# Reading a nanobody interface on limonene-1,2-epoxide hydrolase

The surface this nanobody covers on limonene-1,2-epoxide hydrolase, from Pseudomonadota, takes in two helical stretches, nearby loops and a few strand residues. It mixes acidic side chains, arginines and hydrophobic groups. All structures here, and all judgments of whether an edit strengthens, weakens or preserves binding, are computed rather than measured.

Target sequence: MTAPDDITALARRFFDAIEQGDIATVRAIYAPDAVIWHNTDELDSTPAENAEVLQGFIDRIRERRYENRRVDVFPGGFVQQHLLTGLHRNGQRLRLVACIVCRVSNGRITRLDEYFDSAAVAPWRA

Starting nanobody: EVQLVESGGGVVQPGGSLRLSCAASGFRLVFLIMYWYRQAAGIERELIASIDNFGITYYVDSVKGRFTISRDNSENTMYLQMNSLRAEDTGLYYCARSSYPSGIFDPFDPNDPKYWGQGTLVTVSS

Numbering runs sequentially along each chain, without an antibody scheme. Each step edits the nanobody and is compared with the working design, the best one so far.

## CDR1 and the flanks of CDR3

Q: Is the nanobody predicted to be a worse binder after S102R and D109R?

A: Yes, it is predicted to bind worse. Its Ser102 only grazes target Val53, and its Asp109 lies at the edge of target Arg60 and Arg89. The variant has no reliable pose. Adding positive charge near those arginines may cause repulsion, but neither edit is tested alone.

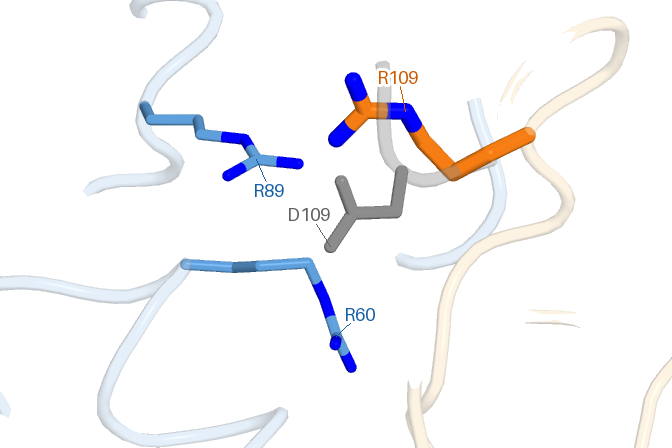
D109R overlaid on the earlier design's pose, with the old side chain gray, the new one orange, and target Arg60 and Arg89 blue. Each close-up shows one of several predicted models, with close polar atoms joined by dashes; a bond that most other predictions lack is treated as absent in the text.

Q: What do F31G and Y100R do to complex formation?

A: Complex formation is predicted to be disfavoured. Binder Phe31 rests against target Leu43, Ser45 and Glu49, while binder Tyr100 lies over target Gln55 and Gly56 and hydrogen-bonds to Asp59. With both rings gone, the nanobody cannot be placed confidently.

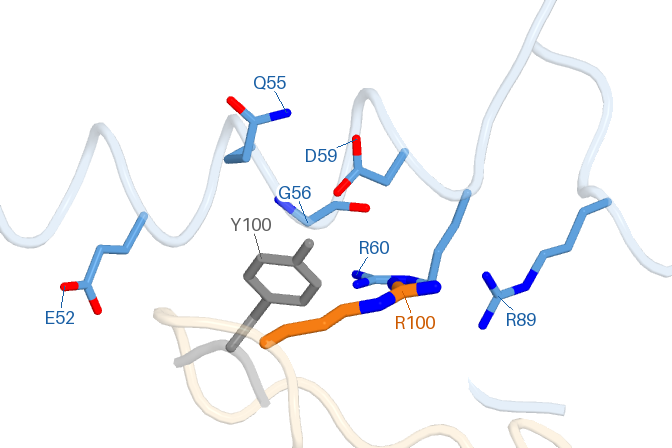
Y100R overlaid on the earlier pose, near target Gln55, Gly56, Asp59 and Arg60.

Q: Might the variant with R28Q and F108I bind more poorly?

A: Yes, poorer binding is expected. Binder Arg28 forms a salt bridge with target Glu49 and a hydrogen bond to the backbone of target Asp44, whereas binder Phe108 hardly reaches the target. No dependable pose emerges, but the lost charge is a plausible cause.

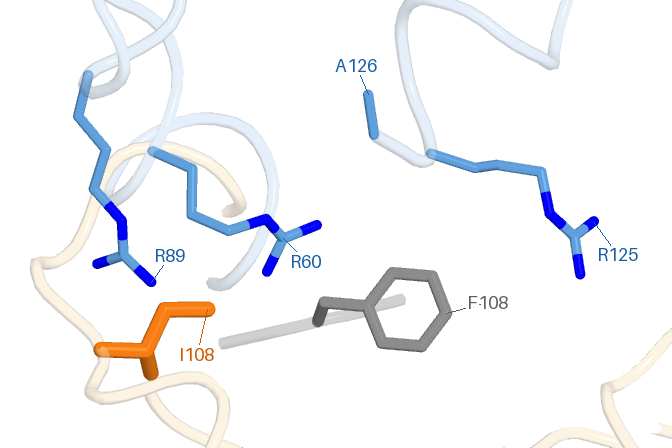
F108I overlaid on the earlier pose, near target Arg89, Arg125 and Ala126.

Q: Does V30K make a worse binder?

A: Yes, modelled binding is worse. Binder Val30 sits against target Leu43, a pairing of hydrophobic side chains. Long, charged lysine probably suits that spot less well, though its placement is uncertain.

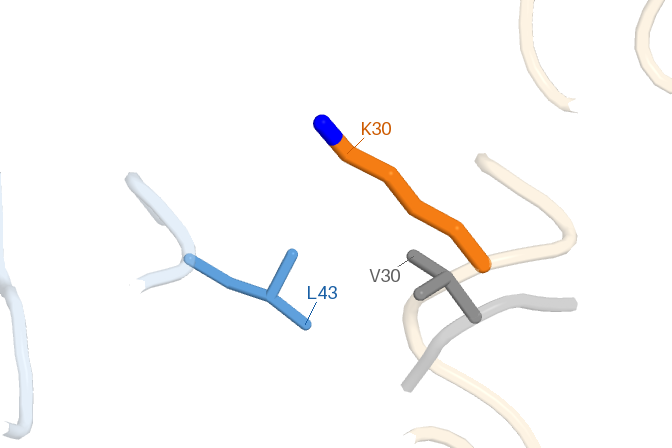
V30K beside target Leu43.

Q: How does F31T affect complex formation?

A: The complex is predicted to form less readily. Threonine is probably too small to span target Leu43, Ser45 and Glu49 as the phenyl ring does, and the variant lacks a convincing pose. The starting nanobody remains the working design.

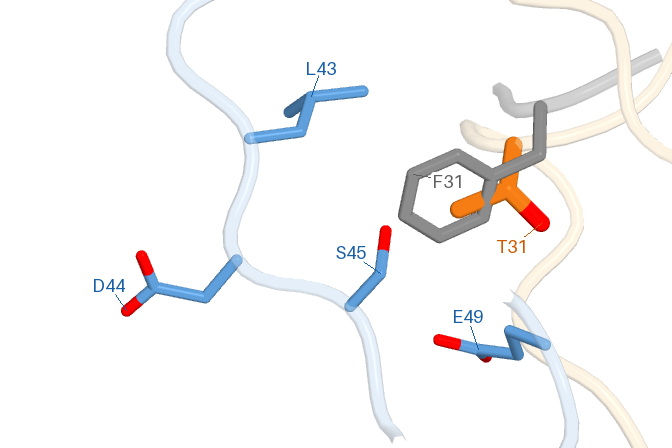
F31T with target Leu43, Asp44, Ser45 and Glu49.

## CDR3 along the target's helices

Q: Might P101G with F108V be expected to weaken binding?

A: No, better binding is expected, and both edits enter the working design. Binder Pro101 presses on target Glu52 and Val53, which glycine only brushes, and binder Val108 has no lasting contact. Elsewhere, binder Pro107 gains target His88, while binder Asp106 and Pro110 let go of target Arg89.

These contacts do not readily explain the gain. Glycine allows backbone shapes that proline forbids, so the loop may settle more comfortably, but the credit belongs to the pair.

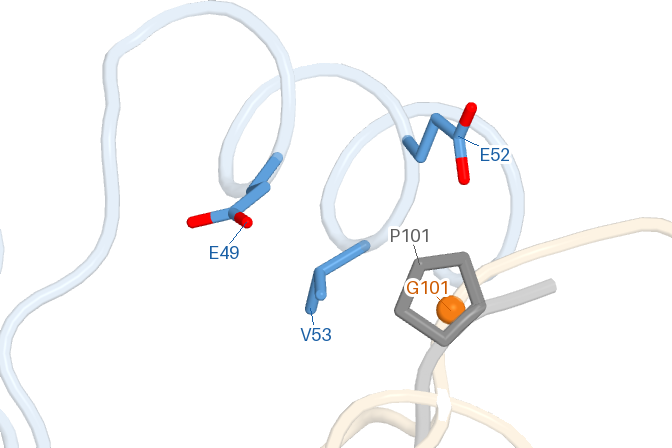
P101G with target Glu49, Glu52 and Val53.

Q: Is the working design a worse binder after Y100R alone?

A: Yes, it is predicted to bind worse. Binder Tyr100 covers target Gln55, Gly56 and Asp59 and hydrogen-bonds to the last. A glycine leaves room on a helix for a flat ring, a fit that flexible arginine may not reproduce. The variant cannot be positioned reliably.

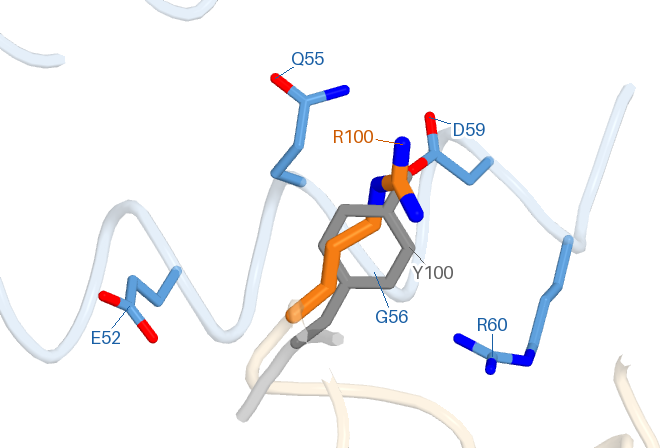
Y100R with target Gln55, Gly56, Asp59 and Arg60.

Q: What is the effect of S99P and D112E on complex formation?

A: They are predicted to leave it about the same, and neither is kept. Binder position 99 has no stable contact as serine or proline. Binder Asp112 has a salt bridge with target Arg60 that glutamate loses, suggesting that this bridge adds little.

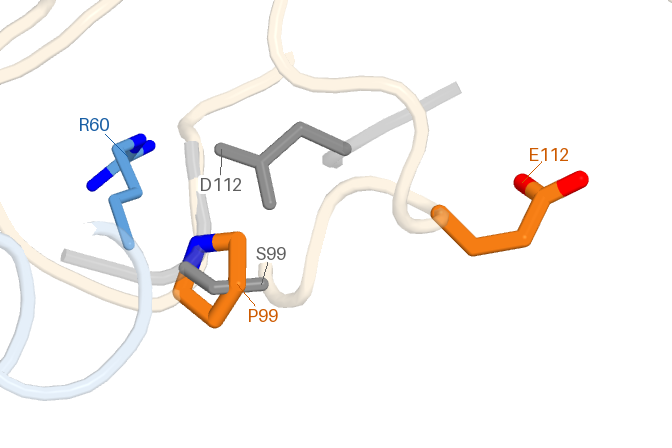
D112E and S99P with target Arg60.

Q: Might the D106N variant bind more poorly?

A: No, it is expected to bind better, and D106N joins the working design. Binder Asp106 leans on target Arg60 and forms a salt bridge with it. Asparagine instead lies against target Gly56 and hydrogen-bonds to the backbone of Val53 and Phe57. Its amide can donate hydrogen bonds, as a carboxylate cannot, which may help in this particular loop arrangement.

Its neighbours shift too. Binder Ser102 gains a hydrogen bond to target Arg125, and binder Pro107 meets target Arg60 and Arg125, although binder Phe105 loses target Ile61, Leu94 and Leu96.

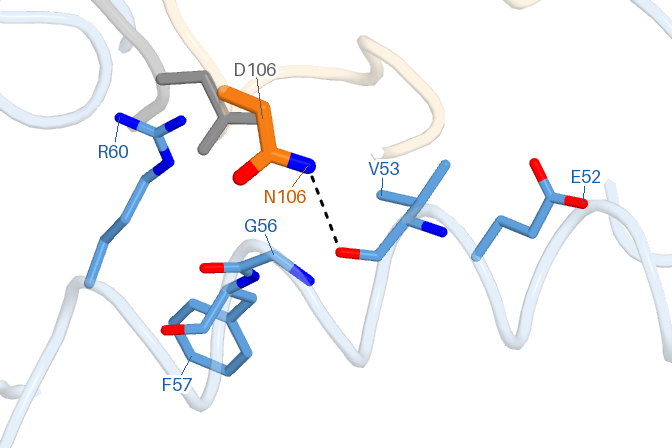
D106N with target Val53, Gly56, Phe57 and Arg60.

Q: Do P107Y and D109E make a worse binder?

A: Yes, computed binding is worse. Binder Pro107 touches both target Arg60 and Arg125, but tyrosine keeps only Arg60, and binder Ser102 loses its bond to Arg125. A new salt bridge from binder Glu109 to target Arg89 apparently fails to compensate.

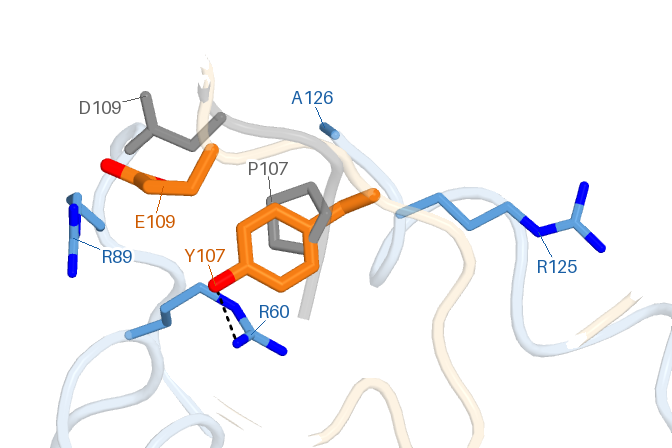
P107Y and D109E with target Arg60, Arg89 and Arg125.

Q: How does complex formation respond to F105L?

A: It is predicted to be disfavoured. Binder Phe105 nestles among target Phe57, Leu84 and Trp124. Leucine keeps both aromatic partners and exchanges Leu84 for target Leu96, Phe116 and Val121, while binder Ser102 and Pro107 lose target Arg125. Despite other new contacts along the loop, a ring seems to fit this aromatic pocket better.

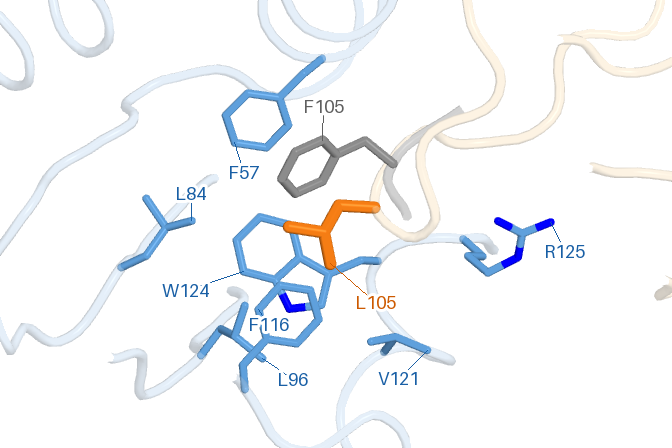
F105L among target Phe57, Leu84, Leu96, Phe116, Val121 and Trp124.

Q: Might D109A be expected to weaken binding?

A: Yes, weaker binding is expected. Neither aspartate nor alanine holds a steady contact here, so direct contacts give no explanation. Binder Ser102 and Pro107 again lose target Arg125, which suggests an effect on loop shape.

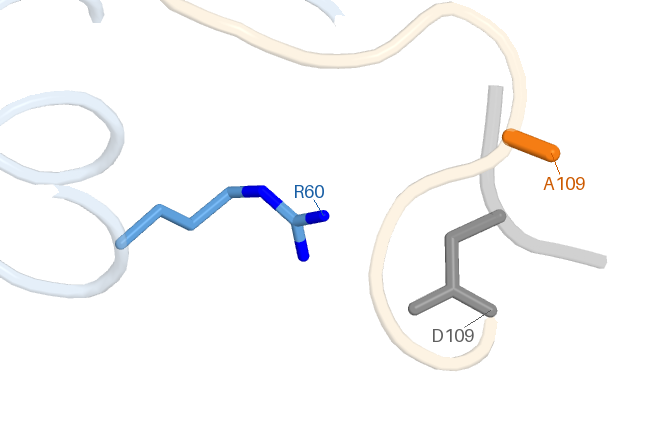
D109A with target Arg60.

## CDR2 and CDR1 at the target's loop

Q: Is the nanobody a worse binder after N53R and F54N?

A: No, it is predicted to bind better, and the working design takes both edits. Binder Asn53 only skims target Arg125, whereas arginine reaches target Asp41 and forms a salt bridge. Binder Phe54 rests on target Arg125, and asparagine replaces that contact with a hydrogen bond.

Polar partners plausibly suit these charged residues, though the edits cannot be credited separately. The gain comes despite lost hydrogen bonds from binder Ser102 to target Arg125 and from binder Asn106 to target Phe57.

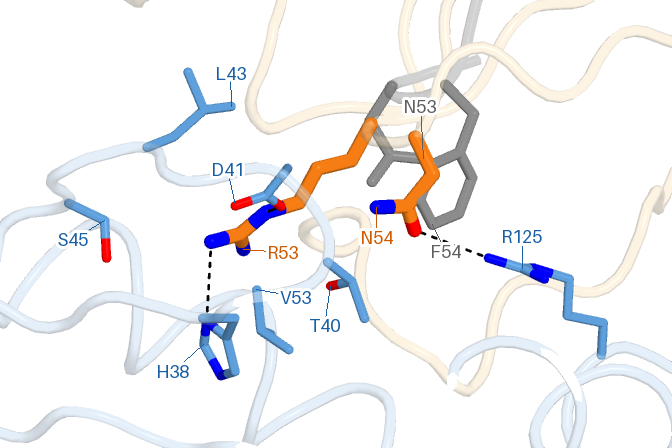
N53R and F54N with target Thr40, Asp41 and Arg125.

Q: What do R28S and F31N do to complex formation?

A: It is predicted to be strongly disfavoured. Serine lacks the reach and charge that binder Arg28 offers target Asp44 and Glu49, and asparagine lacks the ring that covers target Leu43. No trustworthy pose remains, as with the earlier CDR1 edits.

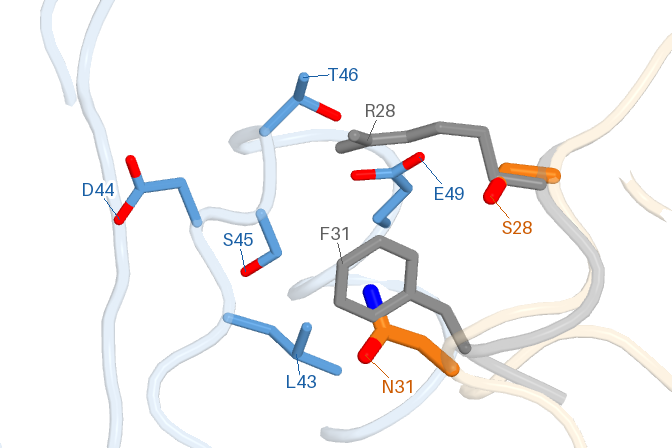
F31N and R28S overlaid on the earlier pose, near target Leu43, Asp44, Ser45 and Glu49.

## The middle of CDR3

Q: Might the variant with Y100R and N106D bind more poorly?

A: Yes, far poorer binding is expected. Binder Arg100 forms a salt bridge with target Asp59, and binder Asp106 forms one with target Arg60. However, the tyrosine's packing is gone, as are binder Arg97's salt bridge and Gly101's backbone-to-backbone bond with target Glu52. New contacts from binder Gly101 and Ile104 do not appear to make up the loss.

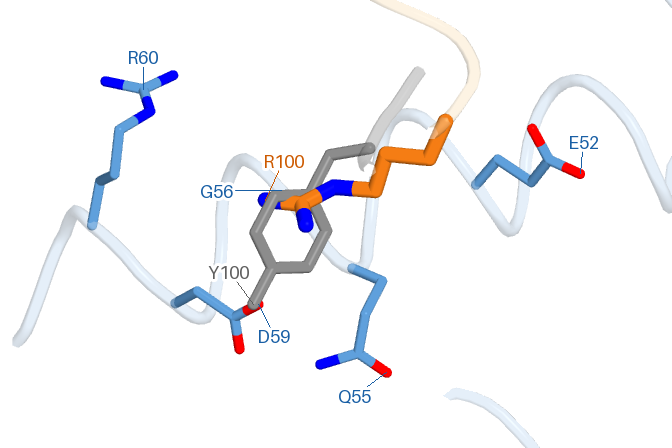
Y100R with target Glu52, Gln55, Gly56, Asp59 and Arg60.

Q: Does N106D alone make a worse binder?

A: No, predicted binding is about the same, and the working design keeps Asn106. By now that residue only grazes target Arg125, while aspartate restores the salt bridge to target Arg60. Asparagine's earlier advantage thus seems to depend on its surroundings, and Y100R looks like the main cause of the previous step's loss.

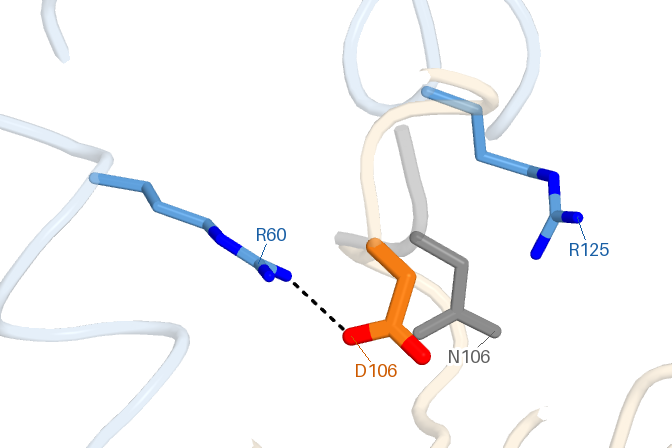
N106D with target Arg60 and Arg125.

Q: How do Y100R and F105L affect complex formation?

A: The complex is predicted to form far less readily. The edits remove one ring from target Gln55, Gly56 and Asp59 and another from target Phe57 and Trp124, leaving no credible pose. Each is also unfavourable alone in an earlier working design.

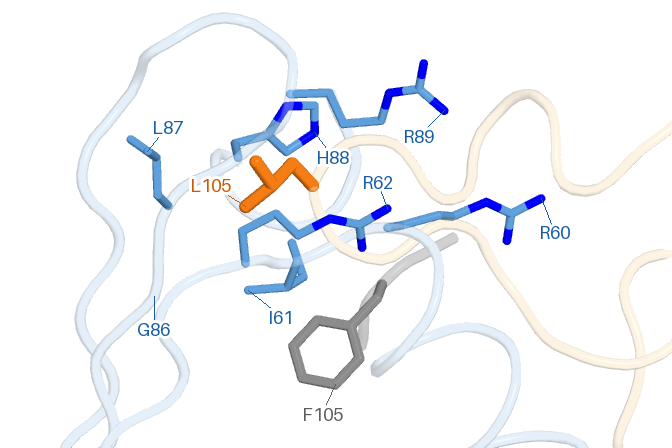
F105L overlaid on the earlier pose, near target Arg60, Ile61, His88 and Arg89.

Q: Might Y100K with F105T be expected to weaken binding?

A: Yes, far weaker binding is expected. Binder Lys100 still lies along target Gln55 and Gly56 and forms a salt bridge with Asp59. Binder Thr105 touches target Phe57, Arg60 and Ile61 but misses Trp124, while binder Ile104 moves against Phe57 and Trp124. These substitutes probably cannot match the broad surfaces of the two rings.

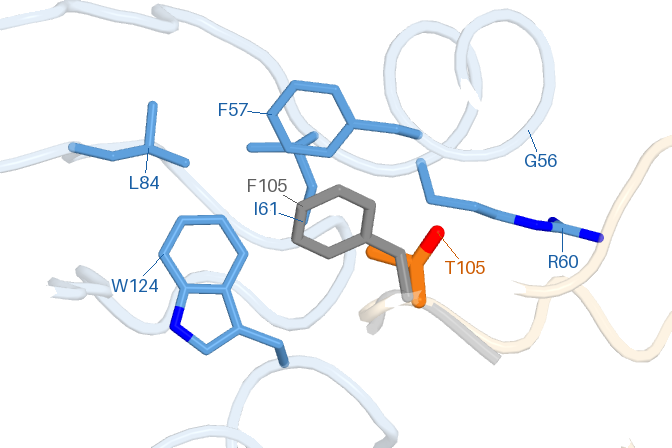
F105T with target Phe57, Arg60, Ile61 and Trp124.

## The whole interface

The best design of the series carries N53R, F54N, P101G, D106N and F108V. It is predicted to bind far better than the start, with moderate confidence in the modelled interface.

Final nanobody: EVQLVESGGGVVQPGGSLRLSCAASGFRLVFLIMYWYRQAAGIERELIASIDRNGITYYVDSVKGRFTISRDNSENTMYLQMNSLRAEDTGLYYCARSSYGSGIFNPVDPNDPKYWGQGTLVTVSS

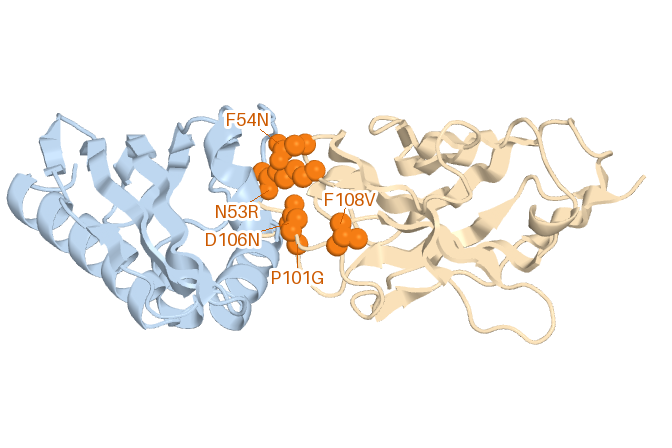
The final complex, with the target pale blue, the binder pale orange and the side chains that differ from the start as orange spheres.

The predictions favour a binder with aromatic side chains in CDR3: Tyr100 over the target helix at Gly56, and Phe105 against target Phe57 and Trp124. In CDR1 they favour Arg28 facing target Glu49, with hydrophobic Val30 and Phe31 on target Leu43. In CDR2 they favour Arg53 and Asn54 together, meeting target Asp41 and Arg125.

Elsewhere in CDR3, they favour Gly101 paired with Val108, and keeping Pro107 and Asp109. Position 106 accepts asparagine or aspartate in the final setting. They count against shrinking the CDR1 contacts, putting lysine against target Leu43, or trading the rings at binder positions 100 and 105 for charged or smaller side chains, even when a new salt bridge appears.